Designing a nanobody against a Planctomycetota protein

How does a binder grip a surface made mostly of strands, where charged side chains alternate with greasy ones? Each charge it covers needs a partner to make up for lost water, and each nonpolar patch needs a close fit. Our target, a gamma-butyrobetaine hydroxylase-like N-terminal domain-containing protein from Planctomycetota, poses this problem.

Here is the target: MPTADPTDIFEASPSELGITWKDGHRSVYSLHHLRISCPCATCNDLRGKYGPLVINRDTIRLKGVEPTGRYALQLLWNDGHQTGIYAWEFLREICSCPECAKKGAAKS

And here is the starting nanobody: QVKLEESGGGLVQAGGSLRLSCAASGSVSIIKVMGWFRQAPGKEREFVADIEISTGNTYYADSVKGRFTIYRDNYKNTVYLQMNSLKPEDTAVYYCNAVNRRTLLAYWGQGTQVTVSS

Structure prediction before any mutation:
């Protein structure tokens, strides 16, 4: 598995969050992608019952980020949602860059 | 790092007003946004209002819009929340919040209790 040890977190653009990793990899996530991927129990239940979350791509923004312990990041959303605790390993897993997309050979 | 100190909470009757203050110290040049969240018993922490330091632009939760006003003083490192027409549902611990301009890291104060009696 690619390393999940972050070395930096930054606002890549008004609509994108960036993370650099210890192995030199750089991930850039759209805020929409992060929001629809929220791993909290409520969002998981909704996806299980109703399919993909419906989030307005144009209006979703971060109000901030908060490290939670040493292994996760809490995201504070402008829609008031803040129950999502994104483990670094999870964030690395959902990286959608071309390199990470190729590693999805075991996508089942 | 950034340290935040709130003041101004207390007990007030419905319809009344309070003003909260939050003073920032330390590495204050890194602050993008200062503002307020609140947490009522048994509820999740929710956004109240914030102000972007460089532009002065303000943003409010729908539940407080028109009743609460956030503003900065001339000293730049203090923000205020003027809370008017207070309702019992505004009862909560109010937390000052600041956000790092590069990393979006959130900083929090210790919180100040606001209690609105009917």
């Amino acid at each position: 598995m690619p390393t999940a040890d972050p070395t930096d977190i930054f606002e890549a653009s008004p609509s994108e969050l960036g993370i650099t990793w210890k192995d030199g990899h750089r991930s850039v996530y759209s805020l929409h992608h992060l929001r629809i991927s929220c791993p909290c129990a409520t969002c998981n239940d909704l996806r299980g019952k109703y399919g993909p979350l419906v989030i307005n791509r144009d209006t979703i923004r971060l109000k901030g980020v908060e490290p939670t312990g040493r292994y996760a990041l809490q995201l504070l959303w402008n829609d008031g949602h803040q129950t999502g605790i994104y483990a670094w390993e999870f964030l690395r897993e959902i990286c959608s860059c071309p390199e990470c997309a190729k590693k999805g050979a075991a996508k089942s | 790092q950034v340290k935040l100190e709130e003041s101004g909470g207390g007990l007030v009757q419905a319809g009344g007003s309070l003003r909260l203050s939050c003073a920032a110290s330390g590495s204050v040049s890194i602050i993008k946004v200062m503002g307020w969240f609140r947490q009522a018993p048994g509820k999740e922490r929710e956004f109240v209002a914030d102000i972007e330091i460089s532009t002065g632009n303000t943003y409010y939760a729908d539940s407080v819009k028109g009743r609460f006003t956030i503003y900065r003083d001339n000293y730049k490192n203090t923000v205020y929340l003027q809370m008017n027409s207070l309702k019992p549902e505004d009862t909560a611990v109010y937390y000052c919040n600041a956000v790092n301009r590069r990393t979006l890291l959130a900083y929090w104060g210790q919180g100040t209790q606001v209690t609105v009696s009917s």

Numbering is sequential along each chain and follows no antibody scheme. All structures and binding outcomes come from computer prediction, with nothing measured at the bench. Every change is made to the nanobody, always on the best design so far, which we call the current lead. That is initially the starting sequence, which has no reliable placement on the target.

Design 1. We begin in CDR3 with L104Y and L105F, replacing two leucines whose partners are unknown. The predicted effect on binding is negative. The aromatic rings offer more surface, but the nanobody finds no settled position, so we have no contacts to explain the loss.

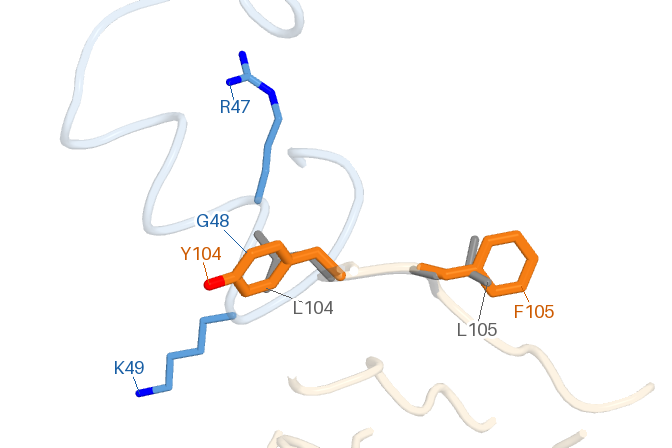
L104Y and L105F near target R47, G48 and K49, with the old binder laid onto the new pose, old side chains gray, new ones orange and target residues blue. Dashes in these pictures mark polar contacts in a single prediction; the text goes by what most predictions agree on, which may be fewer bonds.

Design 2. D50E lengthens an acid in CDR2, and A106S adds a hydroxyl in CDR3; neither original residue has a known contact. With these applied, binding is expected to be reduced. Both changes are chemically modest, and with the placement still uncertain, we cannot say which matters.

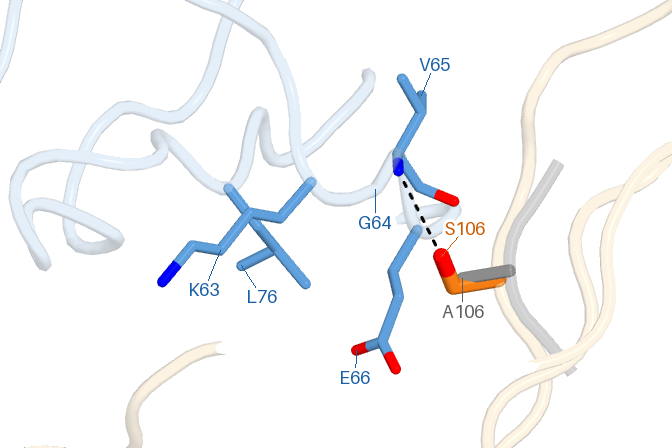
A106S beside target K63 through E66 and L76.

Design 3. Again on the unplaced starting sequence, I53V trims a CDR2 side chain and R102G removes one from CDR3. It would seem that this leaves predicted affinity lower. No dependable interface appears. Glycine gives up a positive charge and may loosen the loop, though that is only a guess at the cause.

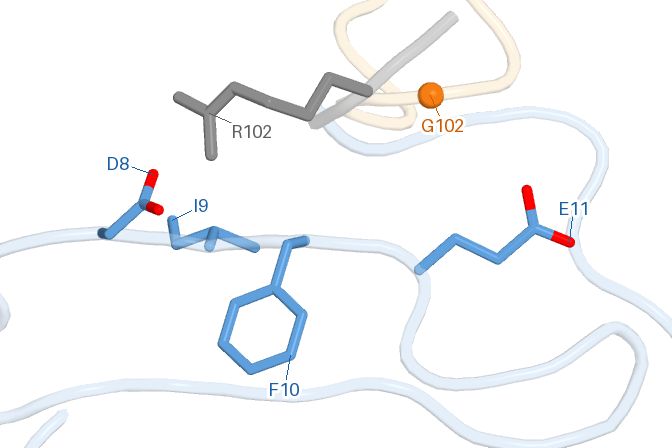
R102G alongside target D8, I9, F10 and E11.

Design 4. V99L enlarges a nonpolar CDR3 residue, while R102H replaces the arginine with a shorter, mostly neutral ring. The computed effect on binding is negative. We can trust the contacts neither before nor after, so the reason stays open.

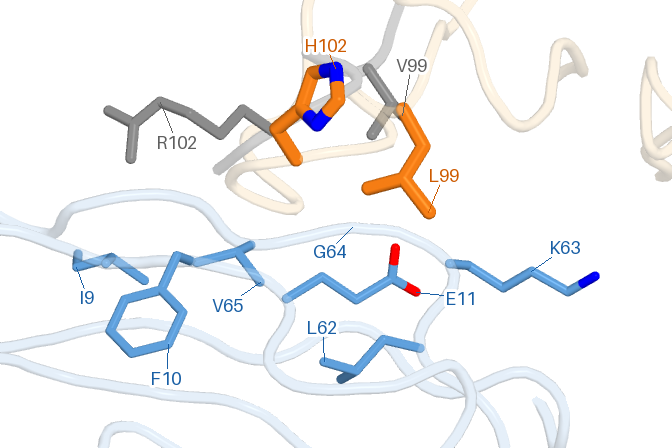
R102H and V99L with target I9 through E11 and L62 through V65.

Design 5. D50A removes the CDR2 acid, and L104V and L105V shorten the two leucines, all without known partners. With these applied, modelled binding is reduced. Smaller side chains leave the nanobody as poorly placed as the aromatic pair does.

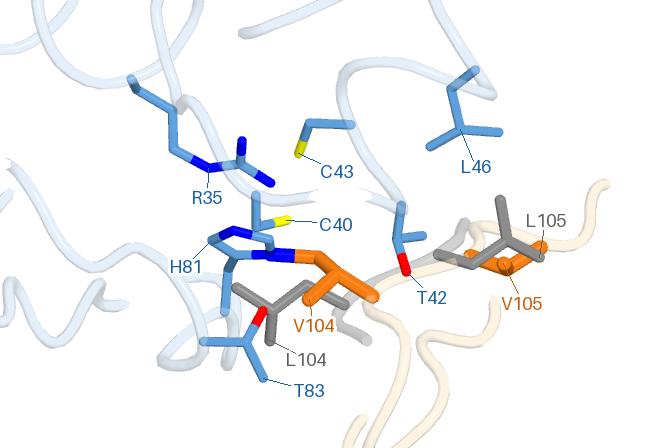
L104V and L105V near target C40, C43, L46 and H81, with the old binder laid onto the new pose.

Design 6. R101K, R102Y and L105V together make CDR3 less positive, add a ring and shorten a leucine. Predicted affinity would seem to end up lower. The complex remains too uncertain for us to separate the three contributions.

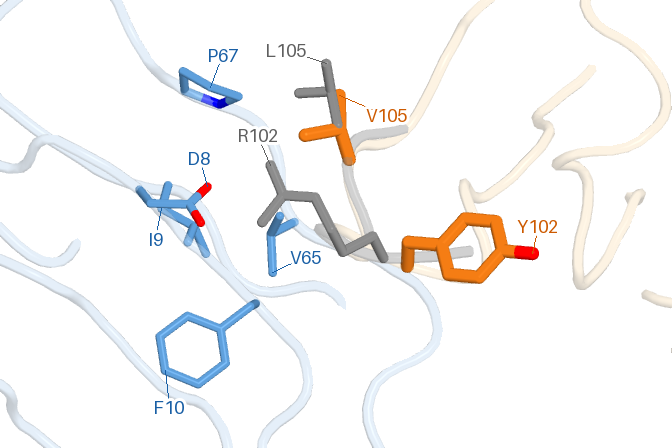
R102Y and L105V with target D8, I9, F10, V65 and P67.

Design 7. V99E and L104S exchange two greasy CDR3 residues for an acid and a small alcohol. The effect on binding is predicted to be negative. Losing nonpolar surface could be costly, but we have no credible arrangement in which to check that.

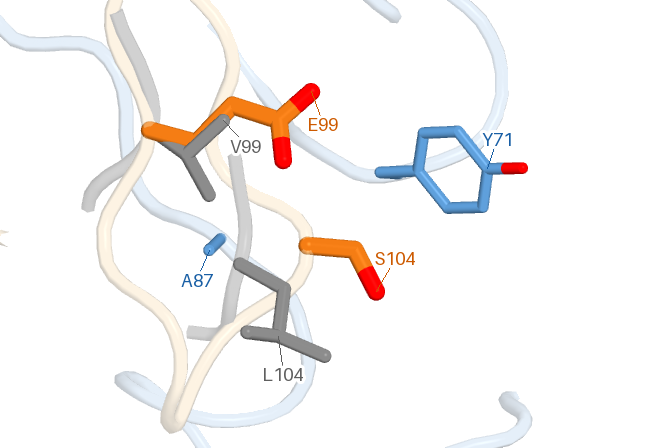
L104S and V99E near target Y71 and A87, with the old binder laid onto the new pose.

Design 8. V99L now comes with T103H, which puts a ring in place of a small, branched CDR3 residue. With this pair applied, binding is expected to weaken. The placement is unresolved and offers no explanation. The starting sequence remains the current lead.

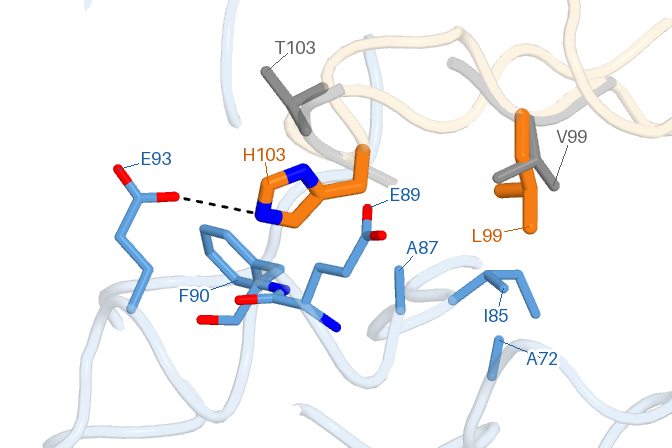
T103H and V99L near target I85, E89, F90 and E93, with the old binder laid onto the new pose.

Design 9. Y59M replaces a CDR2 ring with a flexible chain, while in CDR3 N100D adds a negative charge and L105I shifts a branch point. It would seem that these leave predicted affinity higher, and this becomes the current lead. We now have a defined interface. Binder M59 grazes target K63, binder I105 brushes target V65 and P67, and binder D100 has no lasting partner. Such light contacts hardly explain the gain; an effect on loop shape is possible, but no single change can take the credit.

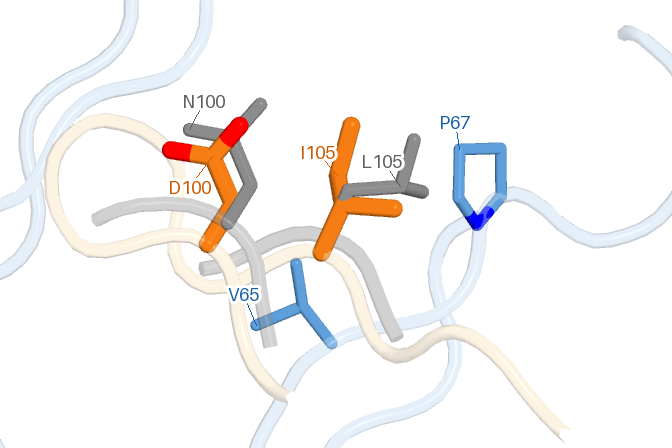
L105I and N100D with target V65 and P67.

Design 10. D50Q neutralizes an acid that forms a salt bridge with target K63, and M59S shrinks the residue grazing that same lysine. The computed effect on binding is positive, so both are carried forward. Binder Q50 hydrogen-bonds to the lysine, and S59 only skims it. Perhaps a small polar neighbor suits that charge better than methionine does, but we cannot tell whether glutamine helps or is merely tolerated.

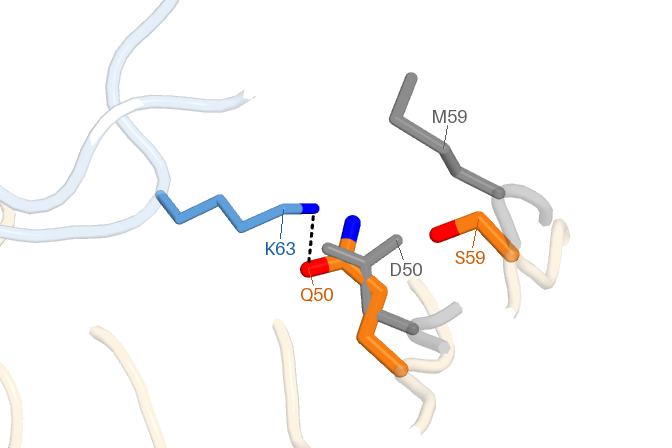
D50Q and M59S around target K63.

Design 11. V33T alters a CDR1 residue with no persistent target contact, and I105L restores leucine where isoleucine rests against target P67. With these applied, modelled binding is reduced, and we keep design 10. Binder T33 likewise lacks a steady partner, L105 still meets the proline, and binder V99 gains contact with target G64. These contacts do not account for the decline.

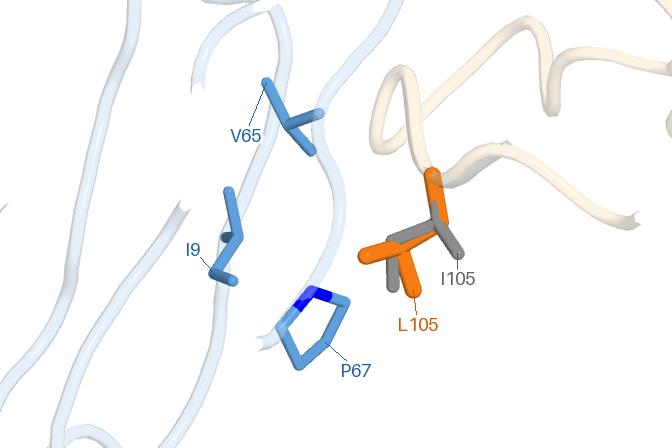
I105L among target I9, V65 and P67.

Design 12. Q50D restores the acid where glutamine hydrogen-bonds to target K63, and T103M lengthens a residue lying against target I9. Predicted affinity would seem to be far lower, and the nanobody loses its defined position. Methionine may fit poorly where the compact threonine sits, although the paired change prevents a firm assignment.

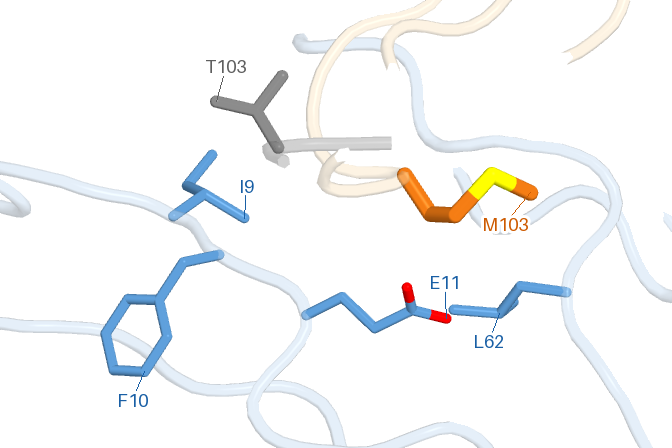
T103M near target I9, F10, E11 and L62, with the variant laid onto the earlier design's pose.

Design 13. Here we have S59D, L104F and I105R. The serine skims target K63, and the isoleucine rests on target P67. The leucine nestles against target E11, L62 and V65, sharing a backbone hydrogen bond with that valine. The predicted effect on binding is strongly negative, and no trustworthy interface survives. A bulky ring or a charge at these packing positions could be responsible, as could the new acid.

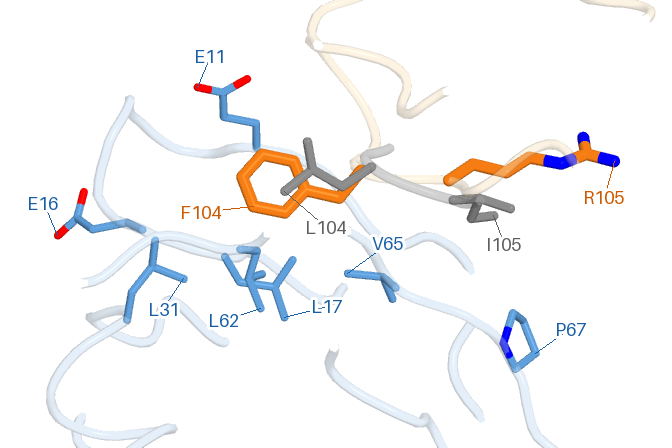
L104F and I105R with target E11, L17, L62, V65 and P67.

Design 14. T103I removes the hydroxyl from the residue against target I9, and L104M replaces the leucine against target E11, L62 and V65. With both applied, binding is expected to fall sharply. The placement again becomes uncertain. Both new residues are nonpolar, which suggests that this stretch needs a particular shape, or the threonine's hydroxyl, beyond simple greasiness.

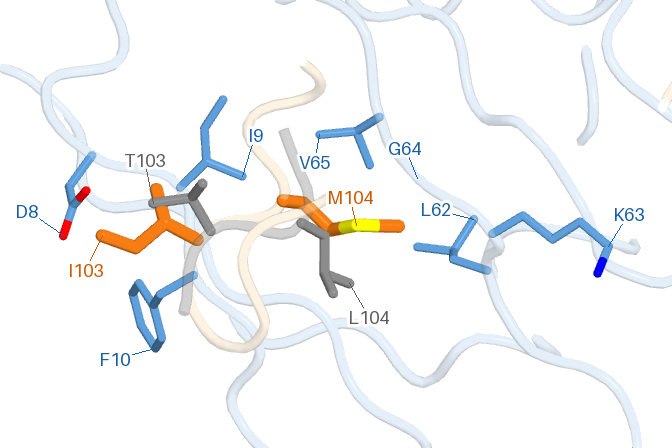
L104M and T103I near target I9, F10, L62 and V65, with the variant laid onto the earlier design's pose.

Design 15. Still working from design 10, V33T adds a hydroxyl at a position with no steady target contact, and Q50D replaces the glutamine hydrogen-bonded to target K63. It would seem that this leaves computed affinity higher, and it becomes the current lead. Binder D50 lies against the lysine and forms a salt bridge, binder S59 now hydrogen-bonds to it, and binder V99 meets target G64. Acid and hydroxyl together plausibly satisfy the lysine better. Notice that each change also appears in a losing design, 11 or 12, so its value may depend on its companions.

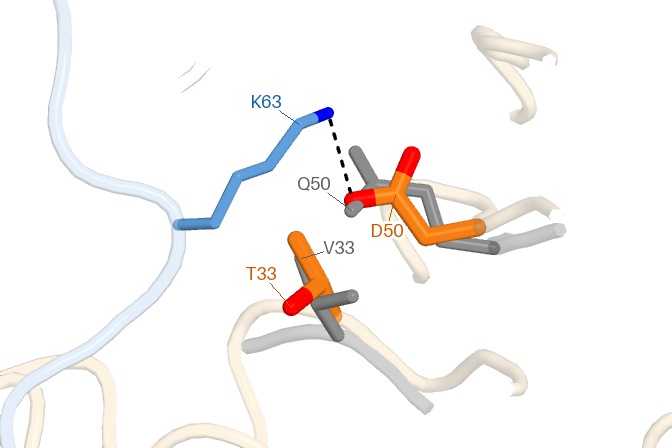
Q50D and V33T with target K63.

Design 16. L104F enlarges the leucine against target E11, L62 and V65, and A106V enlarges a nearby alanine; both old residues make backbone hydrogen bonds with target V65. The modelled effect on binding is strongly negative. Those bonds persist, binder F104 additionally reaches target L17 and G64, and binder V106 also meets that glycine, while binder V99 loses it. The extra bulk may crowd the interface, so added contacts need not mean a better fit.

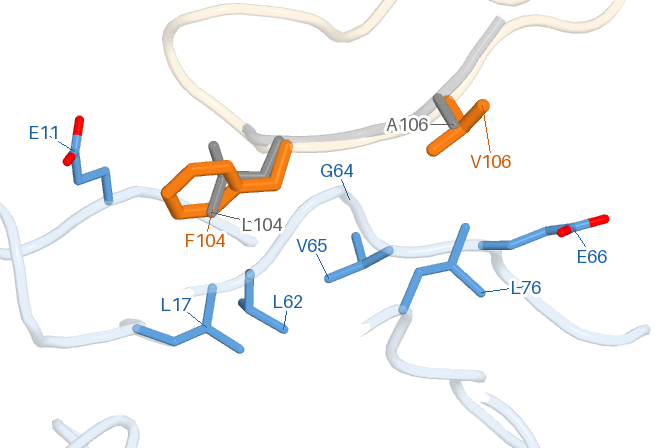
L104F and A106V among target E11, L17, L62, G64 and V65.

The best design overall is therefore design 15, predicted to bind far better than the start, with a confidently modelled interface. It carries V33T, Y59S, N100D and L105I, and position 50 is back to its original aspartate.

Here is its sequence: QVKLEESGGGLVQAGGSLRLSCAASGSVSIIKTMGWFRQAPGKEREFVADIEISTGNTSYADSVKGRFTIYRDNYKNTVYLQMNSLKPEDTAVYYCNAVDRRTLIAYWGQGTQVTVSS

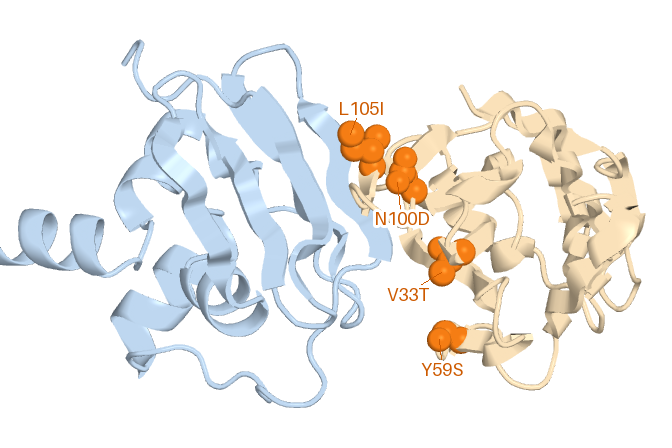
The whole final complex, with the target pale blue, the binder pale orange and side chains that differ from the start as orange spheres.

So what does this target want? The predictions favor a CDR3 that pairs with its strands backbone to backbone: binder L104 and A106 with target V65, and binder R102 with target E11. Around that, they favor complementary charges. Binder K32, R45 and R102 form salt bridges with target E11, E66 and D8, respectively, while target K63 receives an acid from binder D50, a hydroxyl from S59 and an aromatic surface from F47. The framework's W108 hydrogen-bonds to target E66 and covers target L76.

For packing, the predictions favor modest side chains on the binder: valine at 99, threonine at 103, leucine at 104, isoleucine at 105 and alanine at 106. They argue against extra bulk at 103, 104 and 106, and against arginine at 105. Because every design combines changes, these preferences remain inferences about the individual positions.